Researcher: Which surface of the Aspergillus CENP-V/GFA domain-containing protein does this 74-residue minibinder cover?

Target: MNYKGSCHCGAATFSFSLPADIYETEVLSCNCSICSKNGYLMVYPKASEMTIHHSEDAVTEYRWASKQYPHSFCSSCGTSLYAKGPEGSDLRAVNARTIEGVELEKLKLKPIDGRSI

Starting binder: SQEEKERILEEFKEILRELRKMARKSEEGREEAIRILSIIMKILMKLEKEVTNPFVKSIIREMQWLIFIIIQSQ

A model of the two together, with the target as the first chain:
Amino acid sequence: MNYKGSCHCGAATFSFSLPADIYETEVLSCNCSICSKNGYLMVYPKASEMTIHHSEDAVTEYRWASKQYPHSFCSSCGTSLYAKGPEGSDLRAVNARTIEGVELEKLKLKPIDGRSI
Amino acid sequence: SQEEKERILEEFKEILRELRKMARKSEEGREEAIRILSIIMKILMKLEKEVTNPFVKSIIREMQWLIFIIIQSQ
Repeated sequence: MNYKGSCHCGAATFSFSLPADIYETEVLSCNCSICSKNGYLMVYPKASEMTIHHSEDAVTEYRWASKQYPHSFCSSCGTSLYAKGPEGSDLRAVNARTIEGVELEKLKLKPIDGRSI
Repeated sequence: SQEEKERILEEFKEILRELRKMARKSEEGREEAIRILSIIMKILMKLEKEVTNPFVKSIIREMQWLIFIIIQSQ
């Protein structure tokens, strides 16, 4: 299934594929600080199945802890978009709220106690 | 088999729980746990490039997700 993501102002856009329909996909709702404050609802495409359609300066990266997992948000409107694993990693986390046309009430949310794993 | 995958992931989660115990003990323990998790992530990334079996790749990918979630919470 192919999806498009964007920020509120439209400056930051990207696309990705999931192996199943988004409404049949477990969307992770983590209780850690970054996810709870930004409203992240995480889906995990592979890096090879994700394409960035915006310029590098359209987003700002936030790094903490090991600083190897950048979280990108729109430089203009602040929308929290996606995160990456360390350099060379195939890990991507996309904020499902940014999927164009997504109906949030239809998502299958799986709460994850990230503070207690 | 799916049962074997679940068993392997549960053993990995036990290791992660021990690292979390270390992280809760002190700030130095937290920094050391993050450092160990970063090393494990690098090893998993190298293994993923070498492995061709899709079943084994799926296990490695799930281990990477677990590390990502834990580091995100630090």

Modeller: It covers a patch of strands and loops with a largely nonpolar centre, formed by target Tyr44, Tyr69, Ala83, Leu91 and Ala93. Around this lie the target's loops bearing Ser66 and Ser89, and its tail, Gly114 to Ile117. Binder helix 3 crosses the centre, helix 2 meets those loops, and helix 1 reaches the tail. All structures and outcomes here are computed, with no measured affinities behind them. Each trial is compared with the baseline, the best design so far.

Researcher: What does p.Trp65Leu + p.Gln72Tyr do in helix 3?

Modeller: It ranks about the same, so the baseline stays. Binder Leu65 rests against target Tyr44 and Leu91, as the tryptophan does. Binder Tyr72 keeps target Ile34 and Trp64 as neighbours, exchanging Cys32 and His71 for Cys35, Met42 and Ala83. Both positions seem tolerant, although opposing effects could cancel.

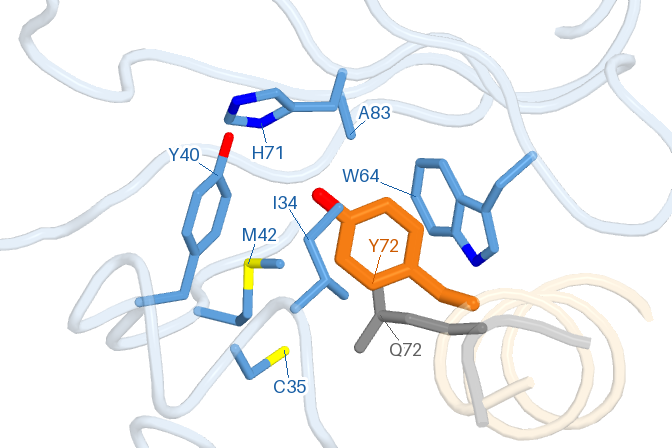
Binder p.Gln72Tyr, with the old side chain gray, the new one orange, and target residues including Ile34, Met42 and Trp64 blue. In every panel, a dashed line is a polar contact in that particular model; a bond that most other predictions lack is treated as absent in the text.

Researcher: And p.Arg17Leu + p.Arg20Phe, in helix 1?

Modeller: The ranking is essentially unchanged, and neither is kept. Binder Leu17 sits against target Ile117, which the arginine only grazes. Binder Phe20 finds no lasting partner, giving up hydrogen bonds to the target backbone at Gly114, Arg115 and Ile117. Those bonds may be dispensable here, or the leucine's packing may compensate.

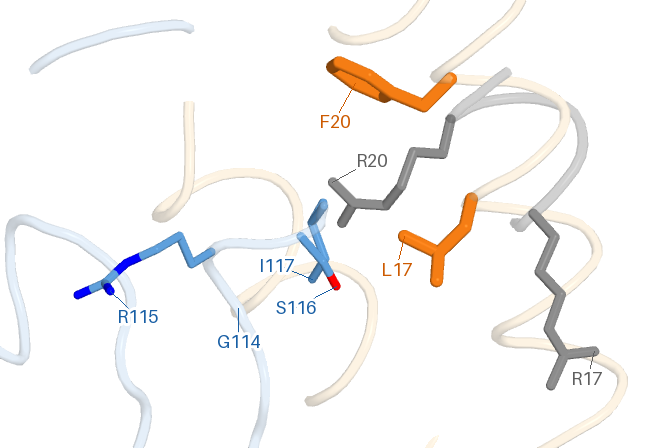
Binder p.Arg17Leu + p.Arg20Phe beside target Gly114 to Ile117.

Researcher: How does p.Arg20Ala + p.Met41Arg fare, across helices 1 and 2?

Modeller: It ranks worse and is dropped. In the baseline, binder Arg20 bonds to the target's tail and binder Met41 lies against target Tyr69 and Pro86. The variant cannot be placed reliably, so its contacts are unknown. A charge may suit those rings poorly, but either replacement could be responsible.

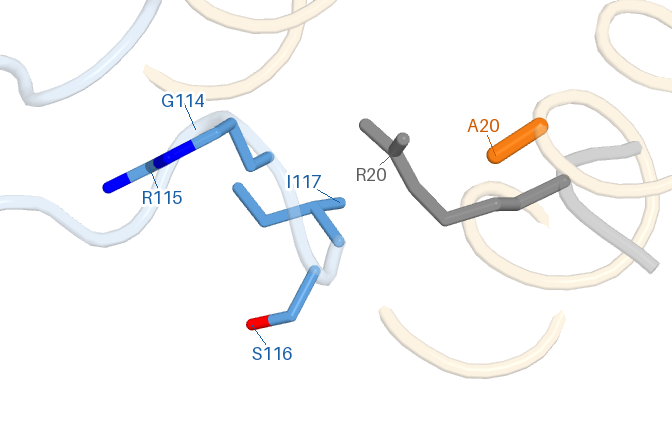
Binder p.Arg20Ala with target Gly114, Arg115, Ser116 and Ile117.

Researcher: What about p.Ile71Asp, in helix 3?

Modeller: This is predicted to improve binding and becomes the baseline. Binder Ile71 simply leans on target Tyr69. Aspartate keeps that contact and adds hydrogen bonds to the backbone and side chain of target Ser66. A carboxylate can accept bonds from an amide and a hydroxyl, which isoleucine cannot, and that probably explains the gain.

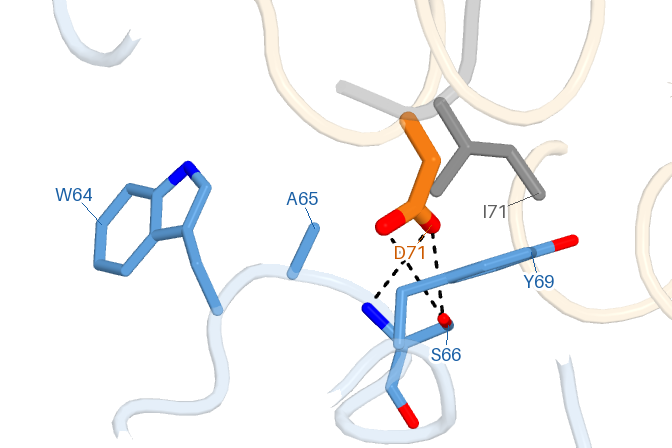
Binder p.Ile71Asp near target Ser66 and Tyr69.

Researcher: What happens with p.Met41Val, in helix 2?

Modeller: It ranks far worse, so methionine stays. No dependable binding arrangement emerges for the variant. My inference is that short, branched valine cannot span the distance to target Tyr69 and Pro86 as flexible methionine does. Valine is also less suited to a helix.

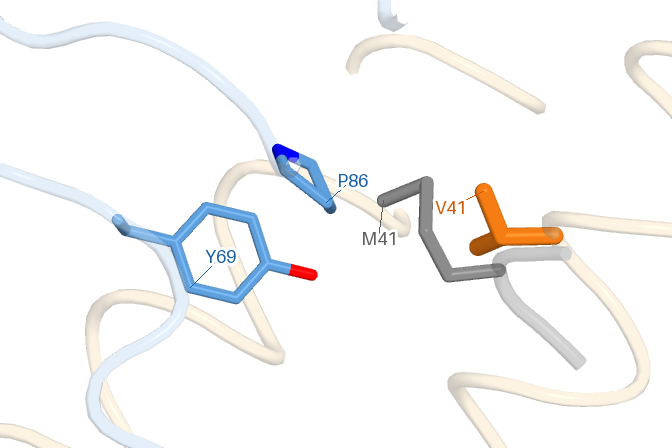
Binder p.Met41Val, overlaid on the earlier design's pose, with target Tyr69 and Pro86.

Researcher: And p.Arg20Glu + p.Gln64Trp, in helices 1 and 3?

Modeller: The pair is computed to be strongly unfavorable and is discarded. In the baseline, binder Arg20 bonds to the backbone of target Gly114 and Arg115, while binder Gln64 skims target Ser89 and Leu91. The variant's placement is uncertain. Glutamate cannot donate bonds to backbone carbonyls and tryptophan might crowd the loop, but neither explanation is tested alone.

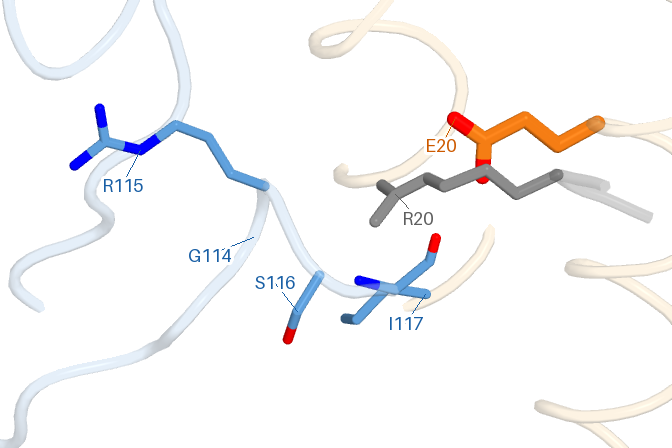
Binder p.Arg20Glu alongside target Gly114 to Ile117.

Researcher: How does p.Phe68Val + p.Asp71Ala compare, in helix 3?

Modeller: It ranks far worse, and the baseline stands. Binder Phe68 nestles among target Tyr44, Tyr69, His71, Ala83 and Ala93, whereas valine reaches only Tyr69. Binder Ala71 bonds through its backbone to target Trp64 but loses the bonds to Ser66. Lost central packing and lost polar bonding plausibly both contribute.

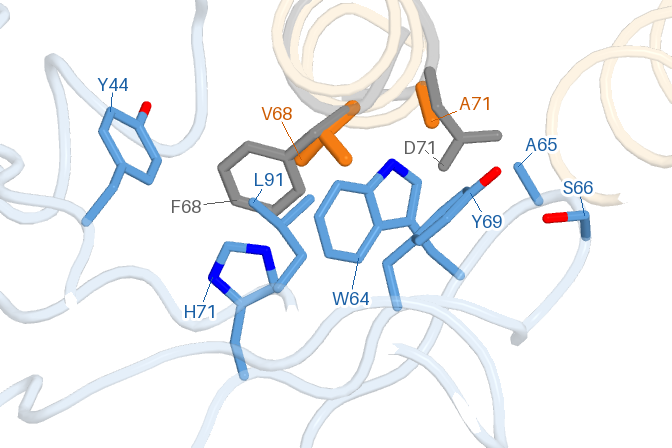
Binder p.Phe68Val + p.Asp71Ala amid target Tyr44, Trp64, Ser66 and Tyr69.

Researcher: What of p.Ile67Val + p.Gln72Val, in the same helix?

Modeller: Predicted binding hardly shifts, and neither is adopted. Binder position 67 only brushes target Tyr69 either way. Binder Gln72 contacts target Ile34 and hydrogen-bonds to His71, while valine instead meets target Trp64 and Tyr69, bonding to Trp64 through its own backbone. Position 72 again seems able to trade partners.

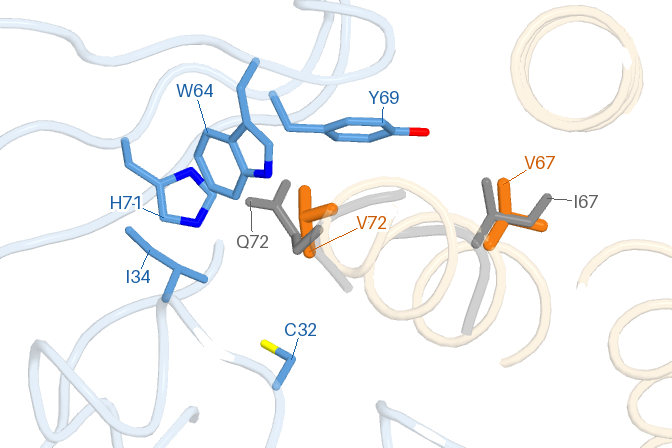
Binder p.Ile67Val + p.Gln72Val with target Ile34, Trp64, Tyr69 and His71.

Researcher: What does p.Met41His + p.Ile69Val do, in helices 2 and 3?

Modeller: It is predicted to impair binding and is left behind. Binder His41 keeps target Pro86 and bonds to Ser89, but loses Tyr69. Binder Val69 keeps target Ile117 but loses Ile112. Hydrogen bonds from binder Ser38 to target Gln68 and from binder Asp71 to the target's Ser66 backbone also disappear. The new polar contact apparently cannot offset these losses.

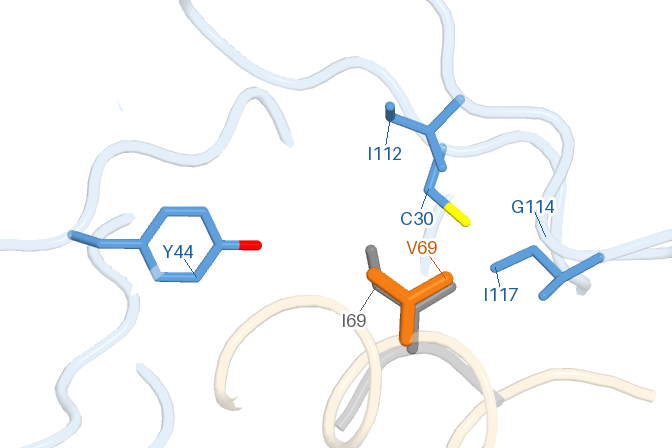
Binder p.Ile69Val near target Ile112 and Ile117.

Researcher: And p.Ile34Thr + p.Ser73Ile, also in helices 2 and 3?

Modeller: That ranks worse, so neither carries forward. Binder Thr34 still touches target Ser66, and binder Ile73 presses on target Cys32, which serine only skims. Meanwhile binder Phe68 loses target Tyr44 and Ala93. Extra bulk at 73 may shift helix 3, though the threonine could matter too.

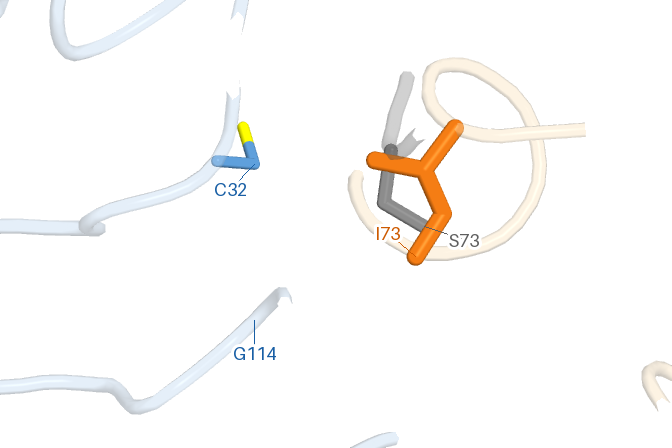
Binder p.Ser73Ile with target Cys32 and Gly114.

Researcher: How about p.Ile34Phe + p.Ile70His, in those same helices?

Modeller: The pair is computed to be favorable, and both join Asp71 in the baseline. Binder Phe34 covers target Ala65 as well as Ser66. Binder His70 turns a glancing contact with target Ile117 into close packing and a hydrogen bond to its backbone. Binder Phe68 and Ile69 also pick up target Met42. A broad ring on the loop and a polar ring at the tail could each help, but their shares are unknown.

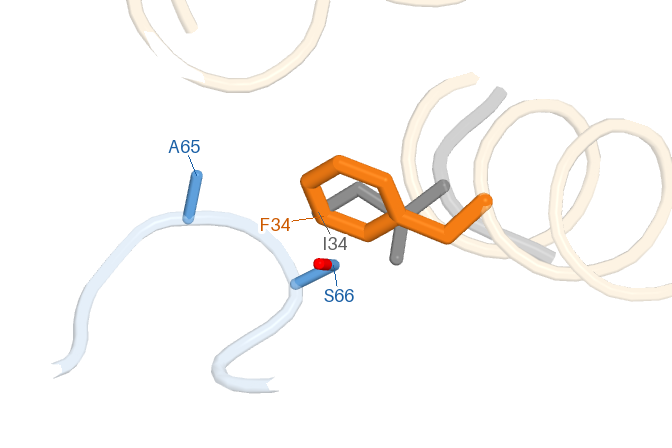
Binder p.Ile34Phe beside target Ala65 and Ser66.

Researcher: What does p.Phe68Tyr do, in helix 3?

Modeller: It ranks worse, and phenylalanine remains. Binder Tyr68 retains most of the ring's neighbours but loses target Met42 and Leu91. The added hydroxyl is probably awkward in this largely nonpolar site, a cost that a new salt bridge between binder Arg61 and target Asp90 does not appear to repay.

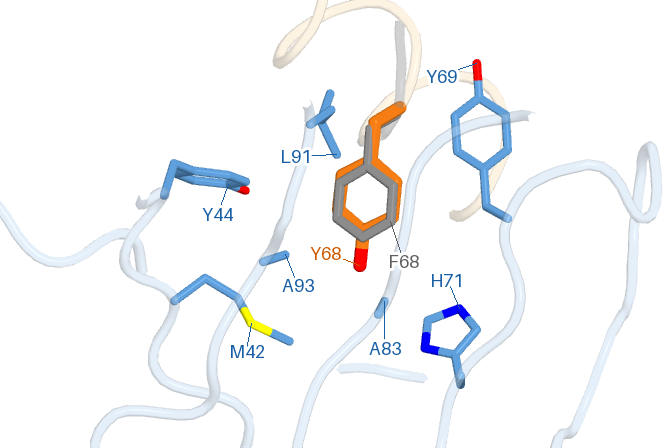
Binder p.Phe68Tyr among target Met42, Tyr44, Tyr69 and Leu91.

Researcher: And p.Arg17Leu + p.Phe34Met, in helices 1 and 2?

Modeller: Together they are predicted to impair binding, so the baseline holds. Binder Arg17 now lies against target Ile117, which leucine scarcely reaches, and binder Arg20 loses its bond to the target's Arg115 backbone. Binder Met34 meets target Ala65 and Ser66 just as phenylalanine does, so the contacts do not reveal whether it shares the blame.

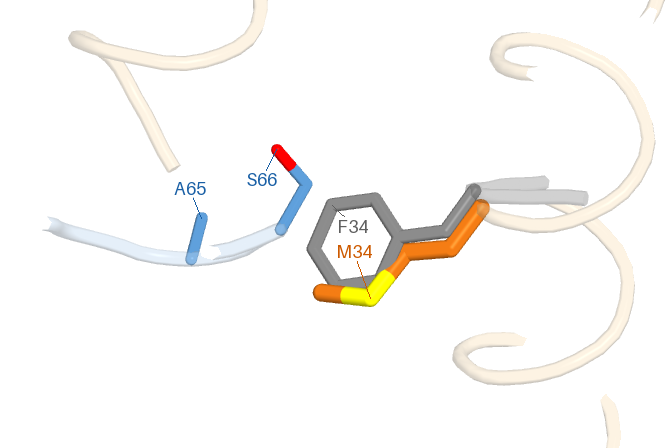
Binder p.Phe34Met next to target Ala65 and Ser66.

Researcher: What about p.Ser73Asn, at the end of helix 3?

Modeller: It is computed to be unfavorable and is not kept. Binder Ser73 hydrogen-bonds to the backbone of target Gly114. Asparagine touches target Cys32 and Arg115 and bonds to the Arg115 backbone instead, while binder Arg20 loses its own bond there. The longer side chain may disturb the fit around the tail.

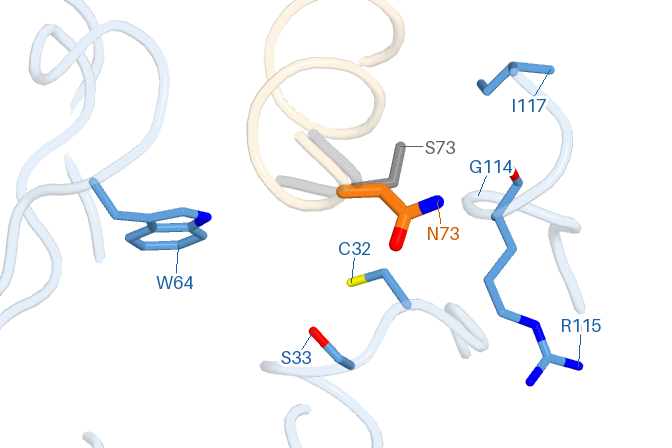
Binder p.Ser73Asn with target Cys32, Gly114 and Arg115.

Researcher: How does p.Met45Glu + p.Trp65Ile fare, in helices 2 and 3?

Modeller: It ranks better, and both enter the baseline. Binder Met45 rests on target Gly88 and Ser89, whereas glutamate hydrogen-bonds to Ser89 and the Asp90 backbone. Binder Ile65 preserves the tryptophan's contact with target Tyr44. Elsewhere, binder Glu48 gains a salt bridge to target Lys46. Glutamate looks well matched to this polar loop, but the trial does not isolate it.

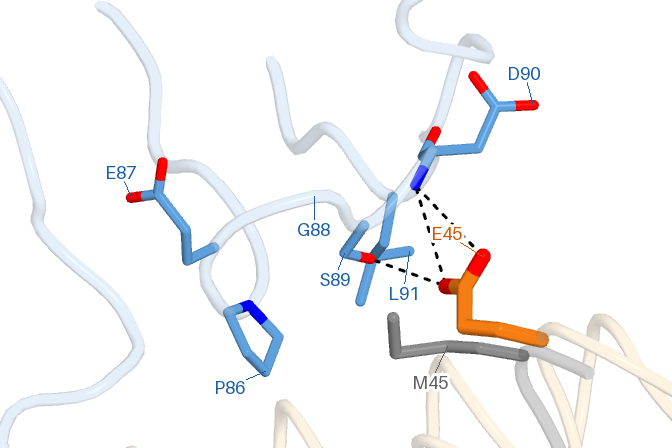
Binder p.Met45Glu beside target Gly88, Ser89 and Asp90.

Researcher: What happens with p.Asp71Tyr, in helix 3?

Modeller: This is predicted to impair binding severely, so aspartate stays. Tyrosine touches target Ser66 and Tyr69 but forfeits the hydrogen bonds to Ser66, and binder Met41 loses target Tyr69. Isoleucine and alanine also lack those bonds, which suggests that this position needs a compact acceptor.

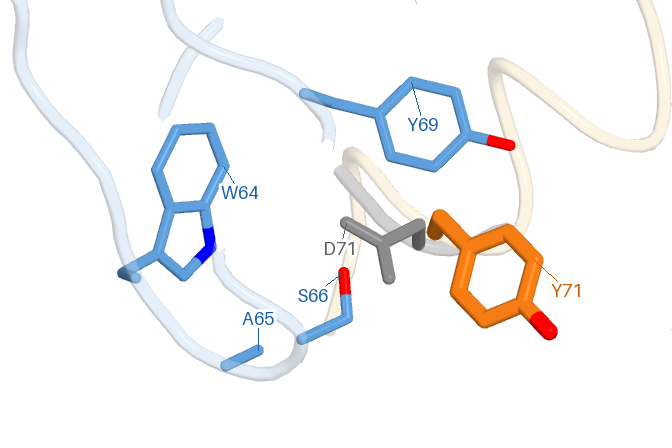
Binder p.Asp71Tyr near target Ser66 and Tyr69.

Researcher: And p.Glu48Asp + p.Ser73Arg, in helices 2 and 3?

Modeller: The combination ranks worse and is set aside. Binder Asp48 keeps the charge but loses the salt bridge to target Lys46, presumably because it is shorter. Binder Arg73 engages target Arg115 in place of Cys32 and Gly114, and binder Arg20 loses its bond to Gly114. Either replacement could account for the decline.

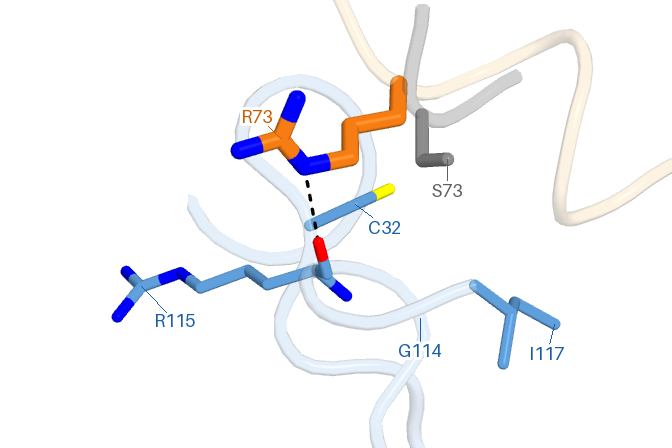
Binder p.Ser73Arg alongside target Cys32, Gly114 and Arg115.

Researcher: Which design is best overall?

Modeller: The one carrying p.Ile34Phe + p.Met45Glu + p.Trp65Ile + p.Ile70His + p.Ile71Asp. It ranks far better than the start, and its interface is predicted with confidence.

Its sequence is: SQEEKERILEEFKEILRELRKMARKSEEGREEAFRILSIIMKILEKLEKEVTNPFVKSIIREMQILIFIHDQSQ

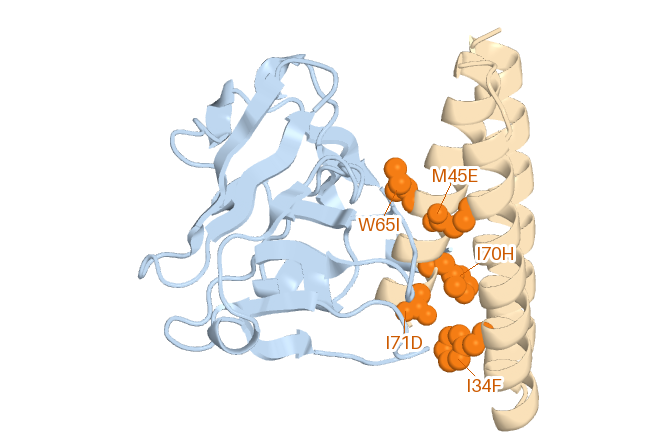
The final complex, with the target pale blue, the binder pale orange, and side chains that differ from the start as orange spheres.

Researcher: What does this target want from a binder?

Modeller: The predictions favor a nonpolar centre with polar partners for the surrounding loops. The clearest evidence, from single replacements, supports binder Phe68 in the site around target Tyr44 and Ala83, a long nonpolar Met41 against target Tyr69 and Pro86, Asp71 accepting bonds from target Ser66, and a small Ser73 beside target Gly114.

Paired replacements give less certain support to binder Phe34 on the Ser66 loop, Glu45 on the Ser89 loop, Glu48 reaching target Lys46, and Ile69 and His70 at the target's tail. Binder positions 65, 67 and 72 appear more forgiving. Binder Arg20 bonds to the tail, although phenylalanine there is tolerated alongside Leu17.

In the binder, the predictions argue against valine at 41, an added hydroxyl at 68, bulky or nonpolar side chains at 71, and larger ones at 73. Shrinking 68 or making 41 polar also looks risky, though those changes appear only in pairs.